# A nanobody against the Eggerthellaceae arginine repressor

We begin with a nanobody, our binder, resting against helices and loops of its target, the arginine repressor from Eggerthellaceae. Every structure and binding outcome here comes from computation, not experiment.

The starting design: EVQLVESGGGLVQAGGSLRLSCVASGITSSPHKEAWYRQPPGNERDWVATIFRYFKFYADSVKGRFTVSRDNAKNTLYLQMNSLEPEDTATYYCWDSSGKIWGQGTLVTVSS

The target: MKKRMQRHDIIREIVRDNEIRTQRELASKLQAKGHECTQATISRDITDMGLLKSSEGIYVLPEDMRLHHMVAELVEEVYTAGYLVVVRTFPGGAAGVAGSIDNAGLVGSLGTVAGDNTIMIAARTPEDAESIREILDGLRRHRS

Predicted structure:
Amino acid sequence: MKKRMQRHDIIREIVRDNEIRTQRELASKLQAKGHECTQATISRDITDMGLLKSSEGIYVLPEDMRLHHMVAELVEEVYTAGYLVVVRTFPGGAAGVAGSIDNAGLVGSLGTVAGDNTIMIAARTPEDAESIREILDGLRRHRS
Amino acid sequence: EVQLVESGGGLVQAGGSLRLSCVASGITSSPHKEAWYRQPPGNERDWVATIFRYFKFYADSVKGRFTVSRDNAKNTLYLQMNSLEPEDTATYYCWDSSGKIWGQGTLVTVSS
């Protein structure tokens, strides 16, 4: 359990930081980080984590794709105010968007509170707030 | 201590291509977000492109012509610039969220 969870965290890091196109590439990156695993284990991890290939042929995480989808569909504007990121959504959209933000695990985000059309994200620092705003605004504007 | 060094700038004719590199050293963890900016002569620094995980964002003025990419084995961020226009003339800088620092810049001059 603990070893499997730690391996999944490392896989998340690997696929987010590299353009991983094959299980062999993933296995190689895992071994370089001290996790030598059988092909069967890696194949099961891919299934358990819901990894699929994007249109560009790279492995992507479902929580990252869901965040992009929810933000592109429902977010109208994103602002900062000191330690806060303020996200304005279409009516009724805030809860779903906030859940996708929480699940994606943005660095520097401490948590979210959602109303009907507004989300408040508490950031660790004002610099983290601005970084989060830039990420969400980039996802909002249409990115592939 | 994180340091960023840009390279690959130079003089190129309109319609040409260049590839910029930004090599990072002293990084202890993977960068959260990396970006390219540019400062045209006599103007403010403008955002060009960002890479966040496997998402890539571009300024409207460069979309379709520029491509950002990363090679983590080399700790290098790239900017492939195609179909260059004189308006692309600028000093190009990379930025890294983990160190919250800028590089020194590399000059790109596009002649008509």

Numbering runs sequentially along each chain, without an antibody scheme. In the binder's CDR2 loop, Phe52, Tyr54, Phe55 and Phe57 cover a largely hydrophobic surface, while Arg53 and Lys56 pair with acidic side chains. CDR1 reaches target Asp17, Val107 and Glu134, and CDR3 reaches target Asp128.

Each variant is built on the best design so far, which we call the working design.

## CDR1 and the acidic edge

Take S30T/K56V. Binder Ser30 hydrogen-bonds to target Asp17, and Lys56 forms a salt bridge with target Glu19. Our model suggests that the pair enhances recognition, so it enters the working design. Thr30 keeps the bond and adds packing against Asp17, Val56 makes no lasting contact, and binder Asn72 gains a hydrogen bond to target Asn18. These gains may outweigh the lost bridge, though we cannot credit either substitution alone.

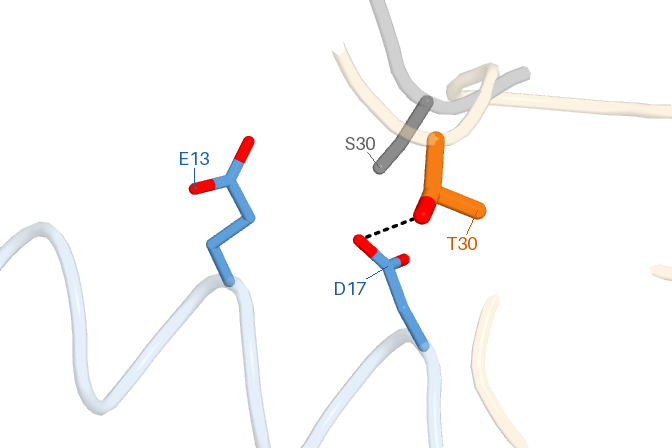
S30T near target Glu13 and Asp17, with the old side chain gray, the new one orange and target residues blue. The close-ups each come from a single predicted structure, whose polar contacts are dashed; the text goes by what most predictions agree on, which may be fewer bonds.

## The CDR2 loop

Now consider R53N/F57L. Arg53 forms a salt bridge with target Asp64 and hydrogen-bonds to the backbone of Ala104 and Gly105, despite lying against the target's like-charged Arg16. Phe57 rests on target Gly138, Leu139 and His142. This binder is predicted to underperform the working design by a wide margin. No reliable pose emerges; plausibly, short, neutral asparagine cannot replace arginine's network, and leucine covers less surface.

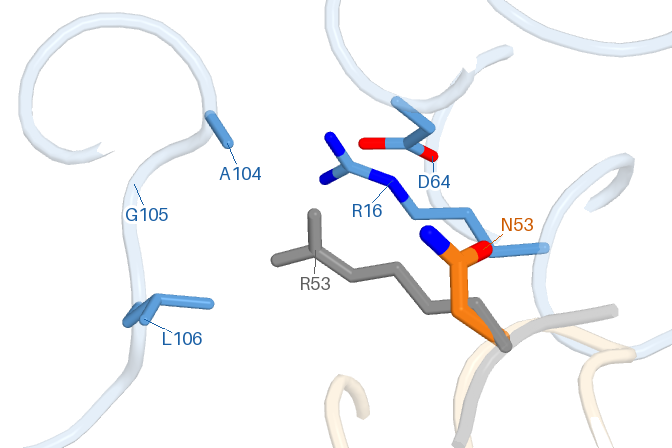
R53N, overlaid on the earlier pose, near target Arg16, Asp64 and Ala104.

R53N/Y54S changes the same arginine along with Tyr54, which nestles among target Val15, Arg16, Val60 and Met65 and hydrogen-bonds to Asp64 and the Leu61 backbone. Against the working design, its predicted binding is judged far worse. The binder's placement is uncertain, perhaps because both side chains that bond to target Asp64 are gone.

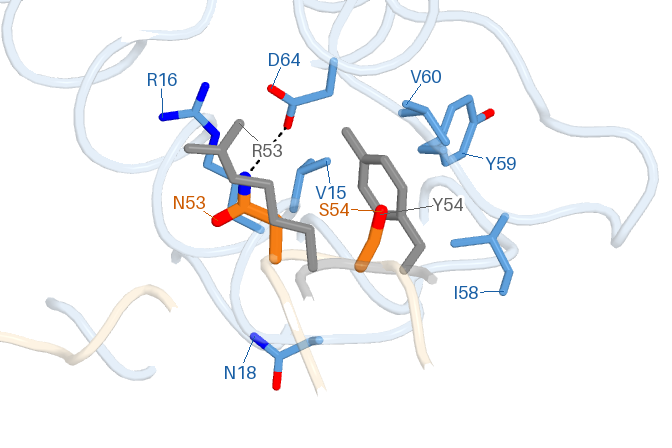
R53N/Y54S near target Val15, Arg16, Val60 and Asp64.

F52G/Y54F removes the Phe52 ring from target Leu106 and Ile135 and strips Tyr54 of its hydroxyl. Our model suggests that this severely hinders recognition, and it offers no dependable pose. Lost packing, a floppier loop or missing hydrogen bonds could each contribute.

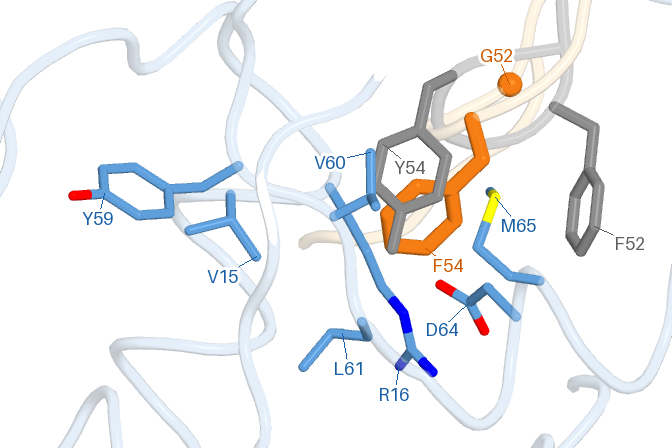
F52G/Y54F, overlaid on the earlier pose, near target Val60, Leu61 and Asp64.

F52L/Y58E swaps that Phe52 ring for leucine and puts an acid at Tyr58, which has no stable target contact. This binder is predicted to fall far short of the working design. The pose shifts: Leu52 leaves target Leu106 for Gly138 and Leu139 while keeping Ile135, Glu58 grazes target Glu56, and binder Lys33 loses its salt bridge to target Glu134. The ring's shape may help hold the loop in register.

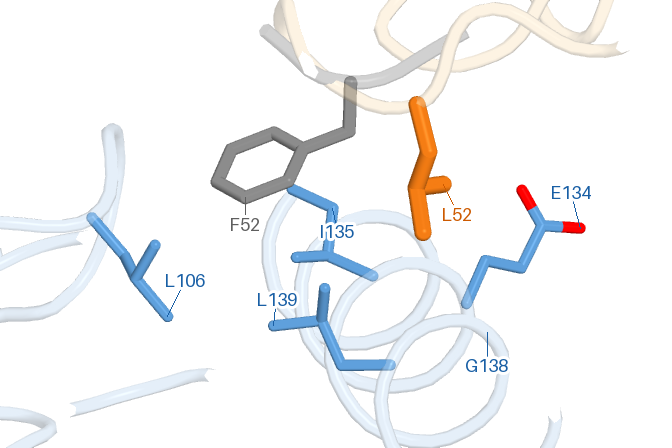
F52L among target Leu106, Ile135, Gly138 and Leu139.

Y54L/K100L replaces the tyrosine bonded to target Asp64 and the lysine paired with target Asp128. Its computed binding is worse than the working design's. Leu54 packs only against target Arg16, Leu100 just brushes the surface, and binder Phe55 loses contact with target Asp64 and Met65. Tyrosine probably both fills its site and supports its neighbour.

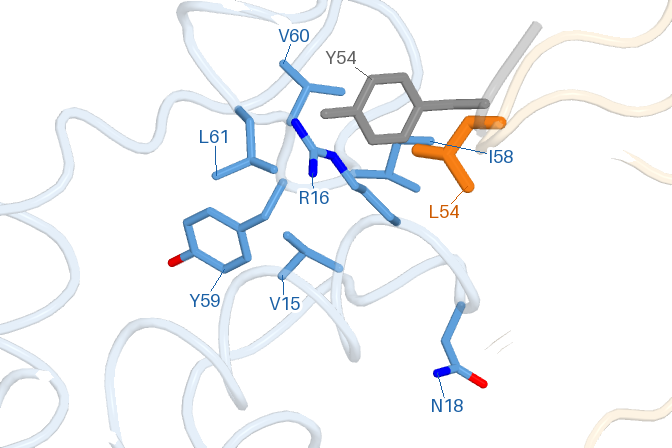
Y54L near target Val15, Arg16 and Val60.

R53I/Y54S again replaces both binder partners of target Asp64. Our model suggests much poorer recognition, with no convincing placement. Isoleucine's side chain cannot make arginine's polar bonds, and serine is probably too small for the tyrosine site.

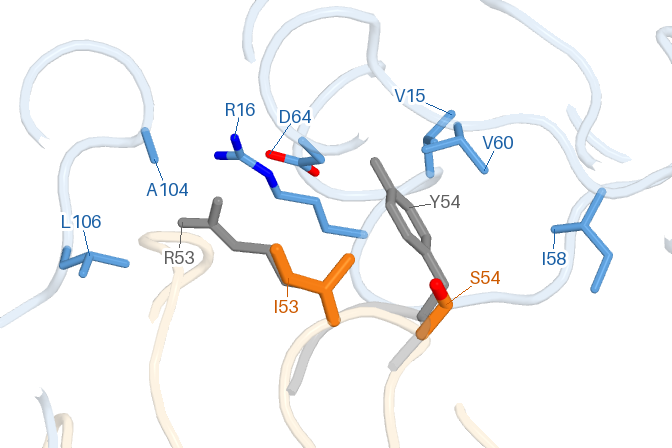
R53I/Y54S near target Arg16, Asp64 and Ala104.

## Around target His68 and Leu139

In F55M/F57Y, methionine replaces the ring lying on target Asp64, Met65, His68 and Leu139, while Phe57, also on Leu139, gains a hydroxyl. This binder is predicted to trail the working design badly. Its pose is unresolved, so we can only infer that flexibility at one position or polarity at the other suits this surface poorly.

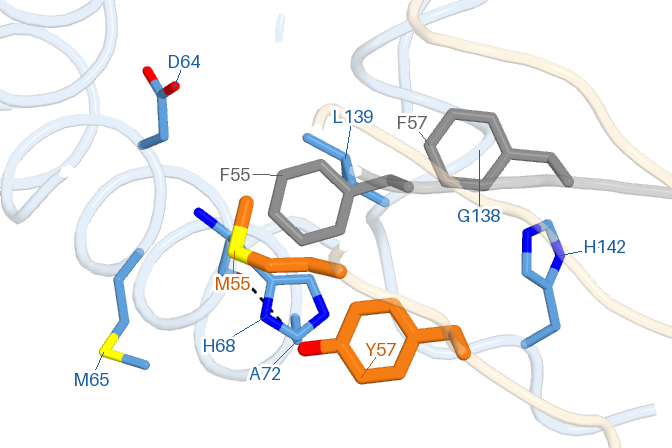
F55M/F57Y near target Met65, His68 and Leu139.

F55V/F57I exchanges the same rings over target Leu139 for branched side chains. Its modelled binding is judged worse. The binder shifts, with Val55 on target Val60, Asp64, Met65 and His68, and Ile57 on His68. Binder Lys33 and Tyr37 both lose their bonds to target Glu134. Smaller hydrophobic groups seem to find packing at the expense of contacts elsewhere.

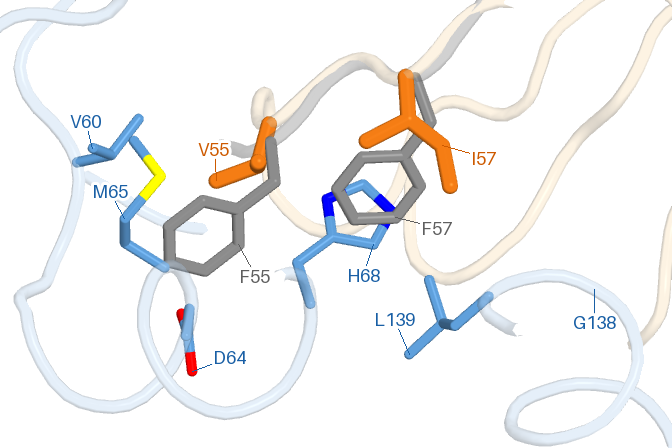
F55V/F57I near target Met65 and His68, with the old binder overlaid on the new pose.

R53E/F55E puts acids in place of two residues that touch target Asp64. Our model suggests that this greatly hinders recognition. No trustworthy pose results, and repulsion from that aspartate is a likely contributor.

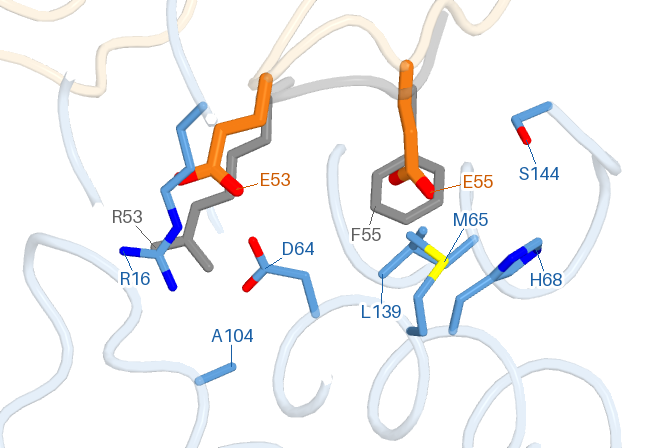
R53E/F55E, overlaid on the earlier pose, near target Arg16, Asp64 and His68.

S29K/F57D alters Ser29, which skims target Glu13, and takes the Phe57 ring off target Gly138 and Leu139. This binder is expected to underperform the working design. In a shifted pose, Lys29 pairs with target Glu134, binder Lys33 loses that pairing, and Asp57 hardly reaches target His68. The new bridge apparently cannot repay the lost contacts.

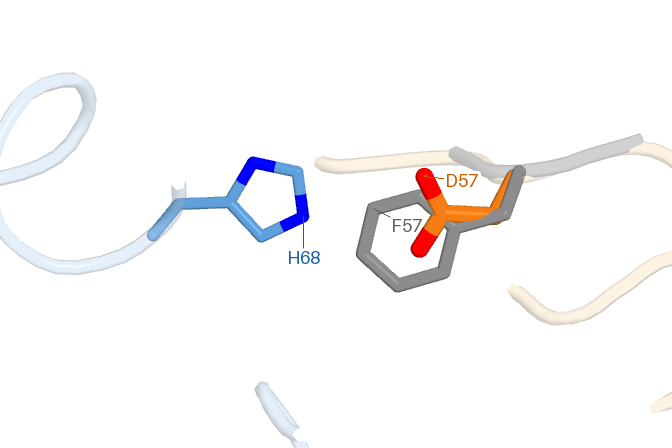
F57D beside target His68, with the old binder overlaid on the new pose.

F55L/F57I keeps both positions over target Leu139 hydrophobic but removes their rings. Its predicted binding is judged worse. The binder adopts a different pose, with Leu55 on target Val60, Met65 and His68, and Ile57 on target His68 and His69. Neither retains Leu139, suggesting that shape matters alongside hydrophobicity.

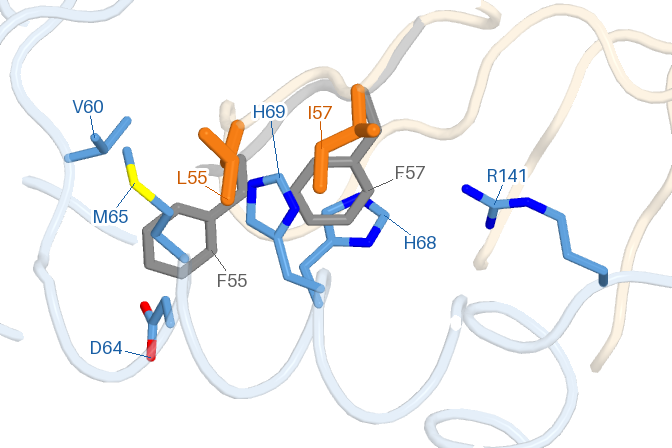
F55L/F57I near target Met65, His68 and His69, with the old binder overlaid on the new pose.

## Target Asp64 and the neighbouring surface

R53D/Y58T reverses the charge facing target Asp64 and shrinks the unengaged Tyr58. Our model suggests far weaker recognition and cannot place the binder with confidence. As with the other Arg53 replacements, losing the salt bridge and backbone bonds is a plausible cause.

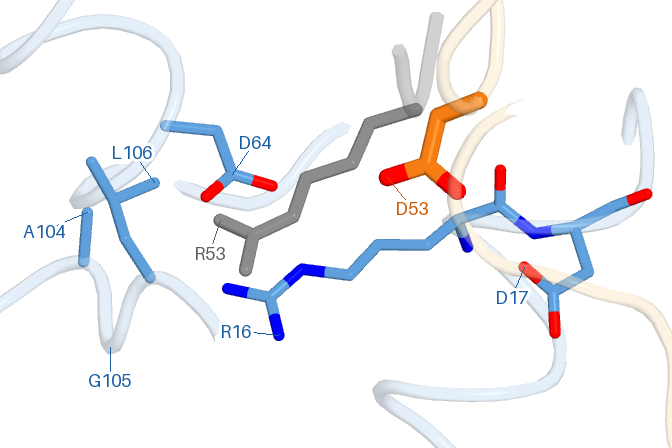
R53D, overlaid on the earlier pose, near target Asp64, Ala104 and Gly105.

F52L/F55L puts leucines where rings meet target Leu106 and Ile135 on one side, and Met65 and His68 on the other. This binder is predicted to perform far below the working design. It has no well-defined pose, possibly because leucines cannot reproduce those broad, flat contacts.

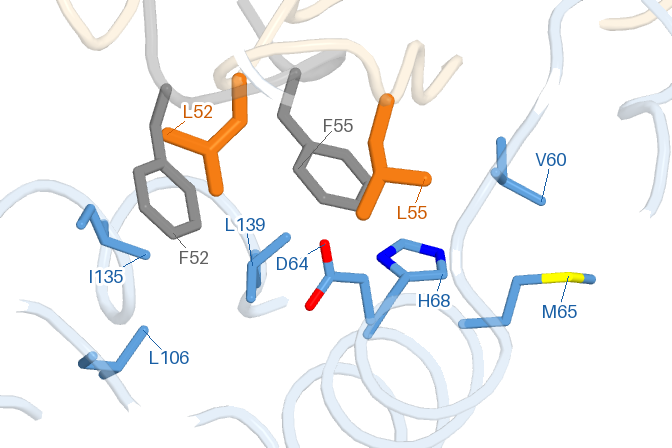
F52L/F55L near target Met65, His68, Leu106 and Ile135.

## CDR2 and CDR3

V56K/W95K changes two binder residues that lack a persistent target contact. Its predicted binding is judged better, and it becomes the working design, retaining Thr30. Lys56 restores the bridge to target Glu19, while Lys95 only grazes target Glu134. Some contacts of binder Arg53 and Tyr54 drop away, including the bond to target Leu61. Added positive charge near acidic residues may help, though the substitutions are not tested separately.

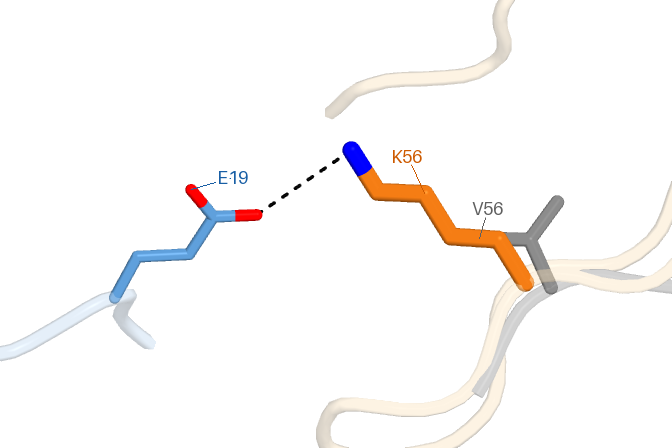
V56K beside target Glu19.

F52A/F57I removes the rings resting on target Ile135 and Leu139, respectively. Our model suggests that this sharply impairs recognition relative to the new working design. The pose is uncertain, and reduced packing along that target helix is a reasonable explanation.

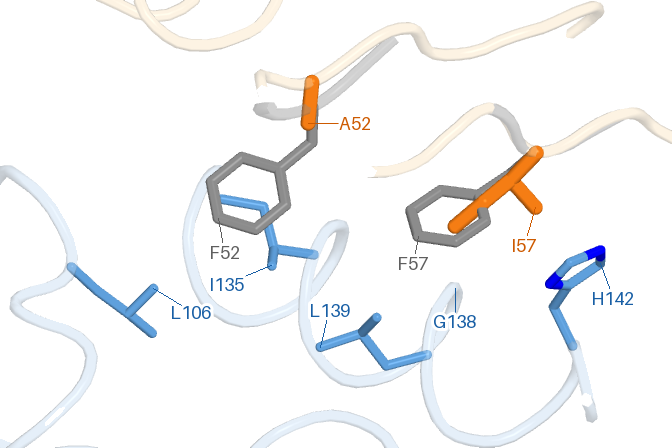
F52A/F57I, overlaid on the earlier pose, near target Leu106, Ile135 and Leu139.

F52L/F55L returns on this background, where Phe52 touches target Leu106 and Ile135, and Phe55 touches target Asp64, His68 and Leu139. This binder is predicted to lag far behind the working design. Again no clear pose appears, so the added lysines seem unable to compensate for the rings.

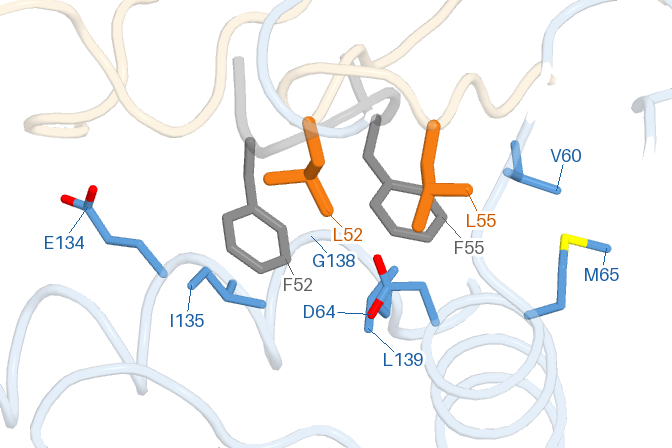
F52L/F55L near target Asp64, Ile135 and Leu139.

Y58K/K100H replaces Tyr58, still without a steady partner, and Lys100, which now leans on target Glu127. Its computed binding is judged better, and both substitutions are kept. The Lys58 backbone hydrogen-bonds to target His142, His100 keeps the Glu127 contact, and binder Tyr54 regains packing on target Val15 and Arg16 and its bond to Leu61. CDR2 may be seated better, but a backbone bond does not explain a preference for lysine.

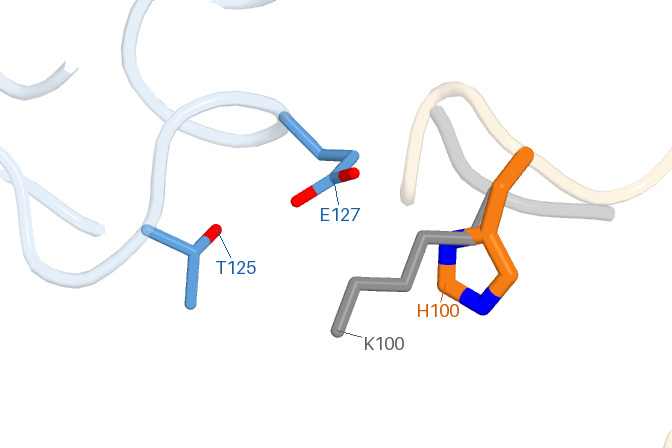
K100H beside target Thr125 and Glu127.

## The whole interface

The best design overall carries S30T/Y58K/W95K/K100H. It has a confidently modelled interface and is predicted to bind far better than the start.

Its sequence: EVQLVESGGGLVQAGGSLRLSCVASGITSTPHKEAWYRQPPGNERDWVATIFRYFKFKADSVKGRFTVSRDNAKNTLYLQMNSLEPEDTATYYCKDSSGHIWGQGTLVTVSS

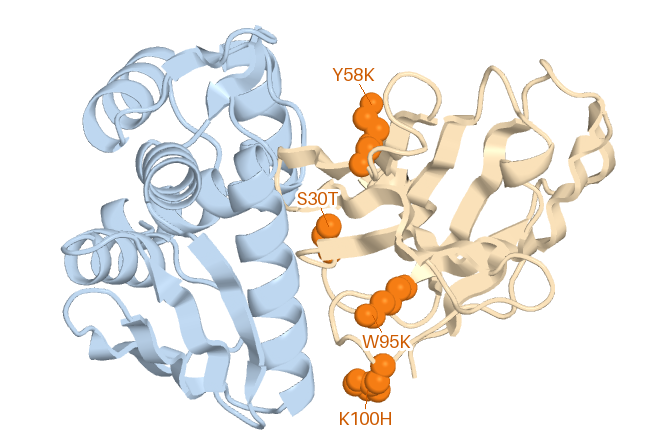
The final complex, with the target pale blue, the binder pale orange and side chains that differ from the start as orange spheres.

So what does this target want? The predictions favor an aromatic CDR2 core: Phe52 on target Leu106 and Ile135, Phe55 on target Met65 and His68, and Phe57 on target Gly138 and Leu139. They also favor binder Arg53 and Tyr54, each bonding to target Asp64 and to nearby target backbone.

Around that core, they favor threonine at binder position 30, lysines at 56, 58 and 95, and histidine at 100, with Lys33 still paired to target Glu134. Substitutions come in pairs throughout, so individual preferences remain inferences. On these predictions, we should vary the rim and avoid shrinking the core rings, replacing the arginine or putting acids in the core.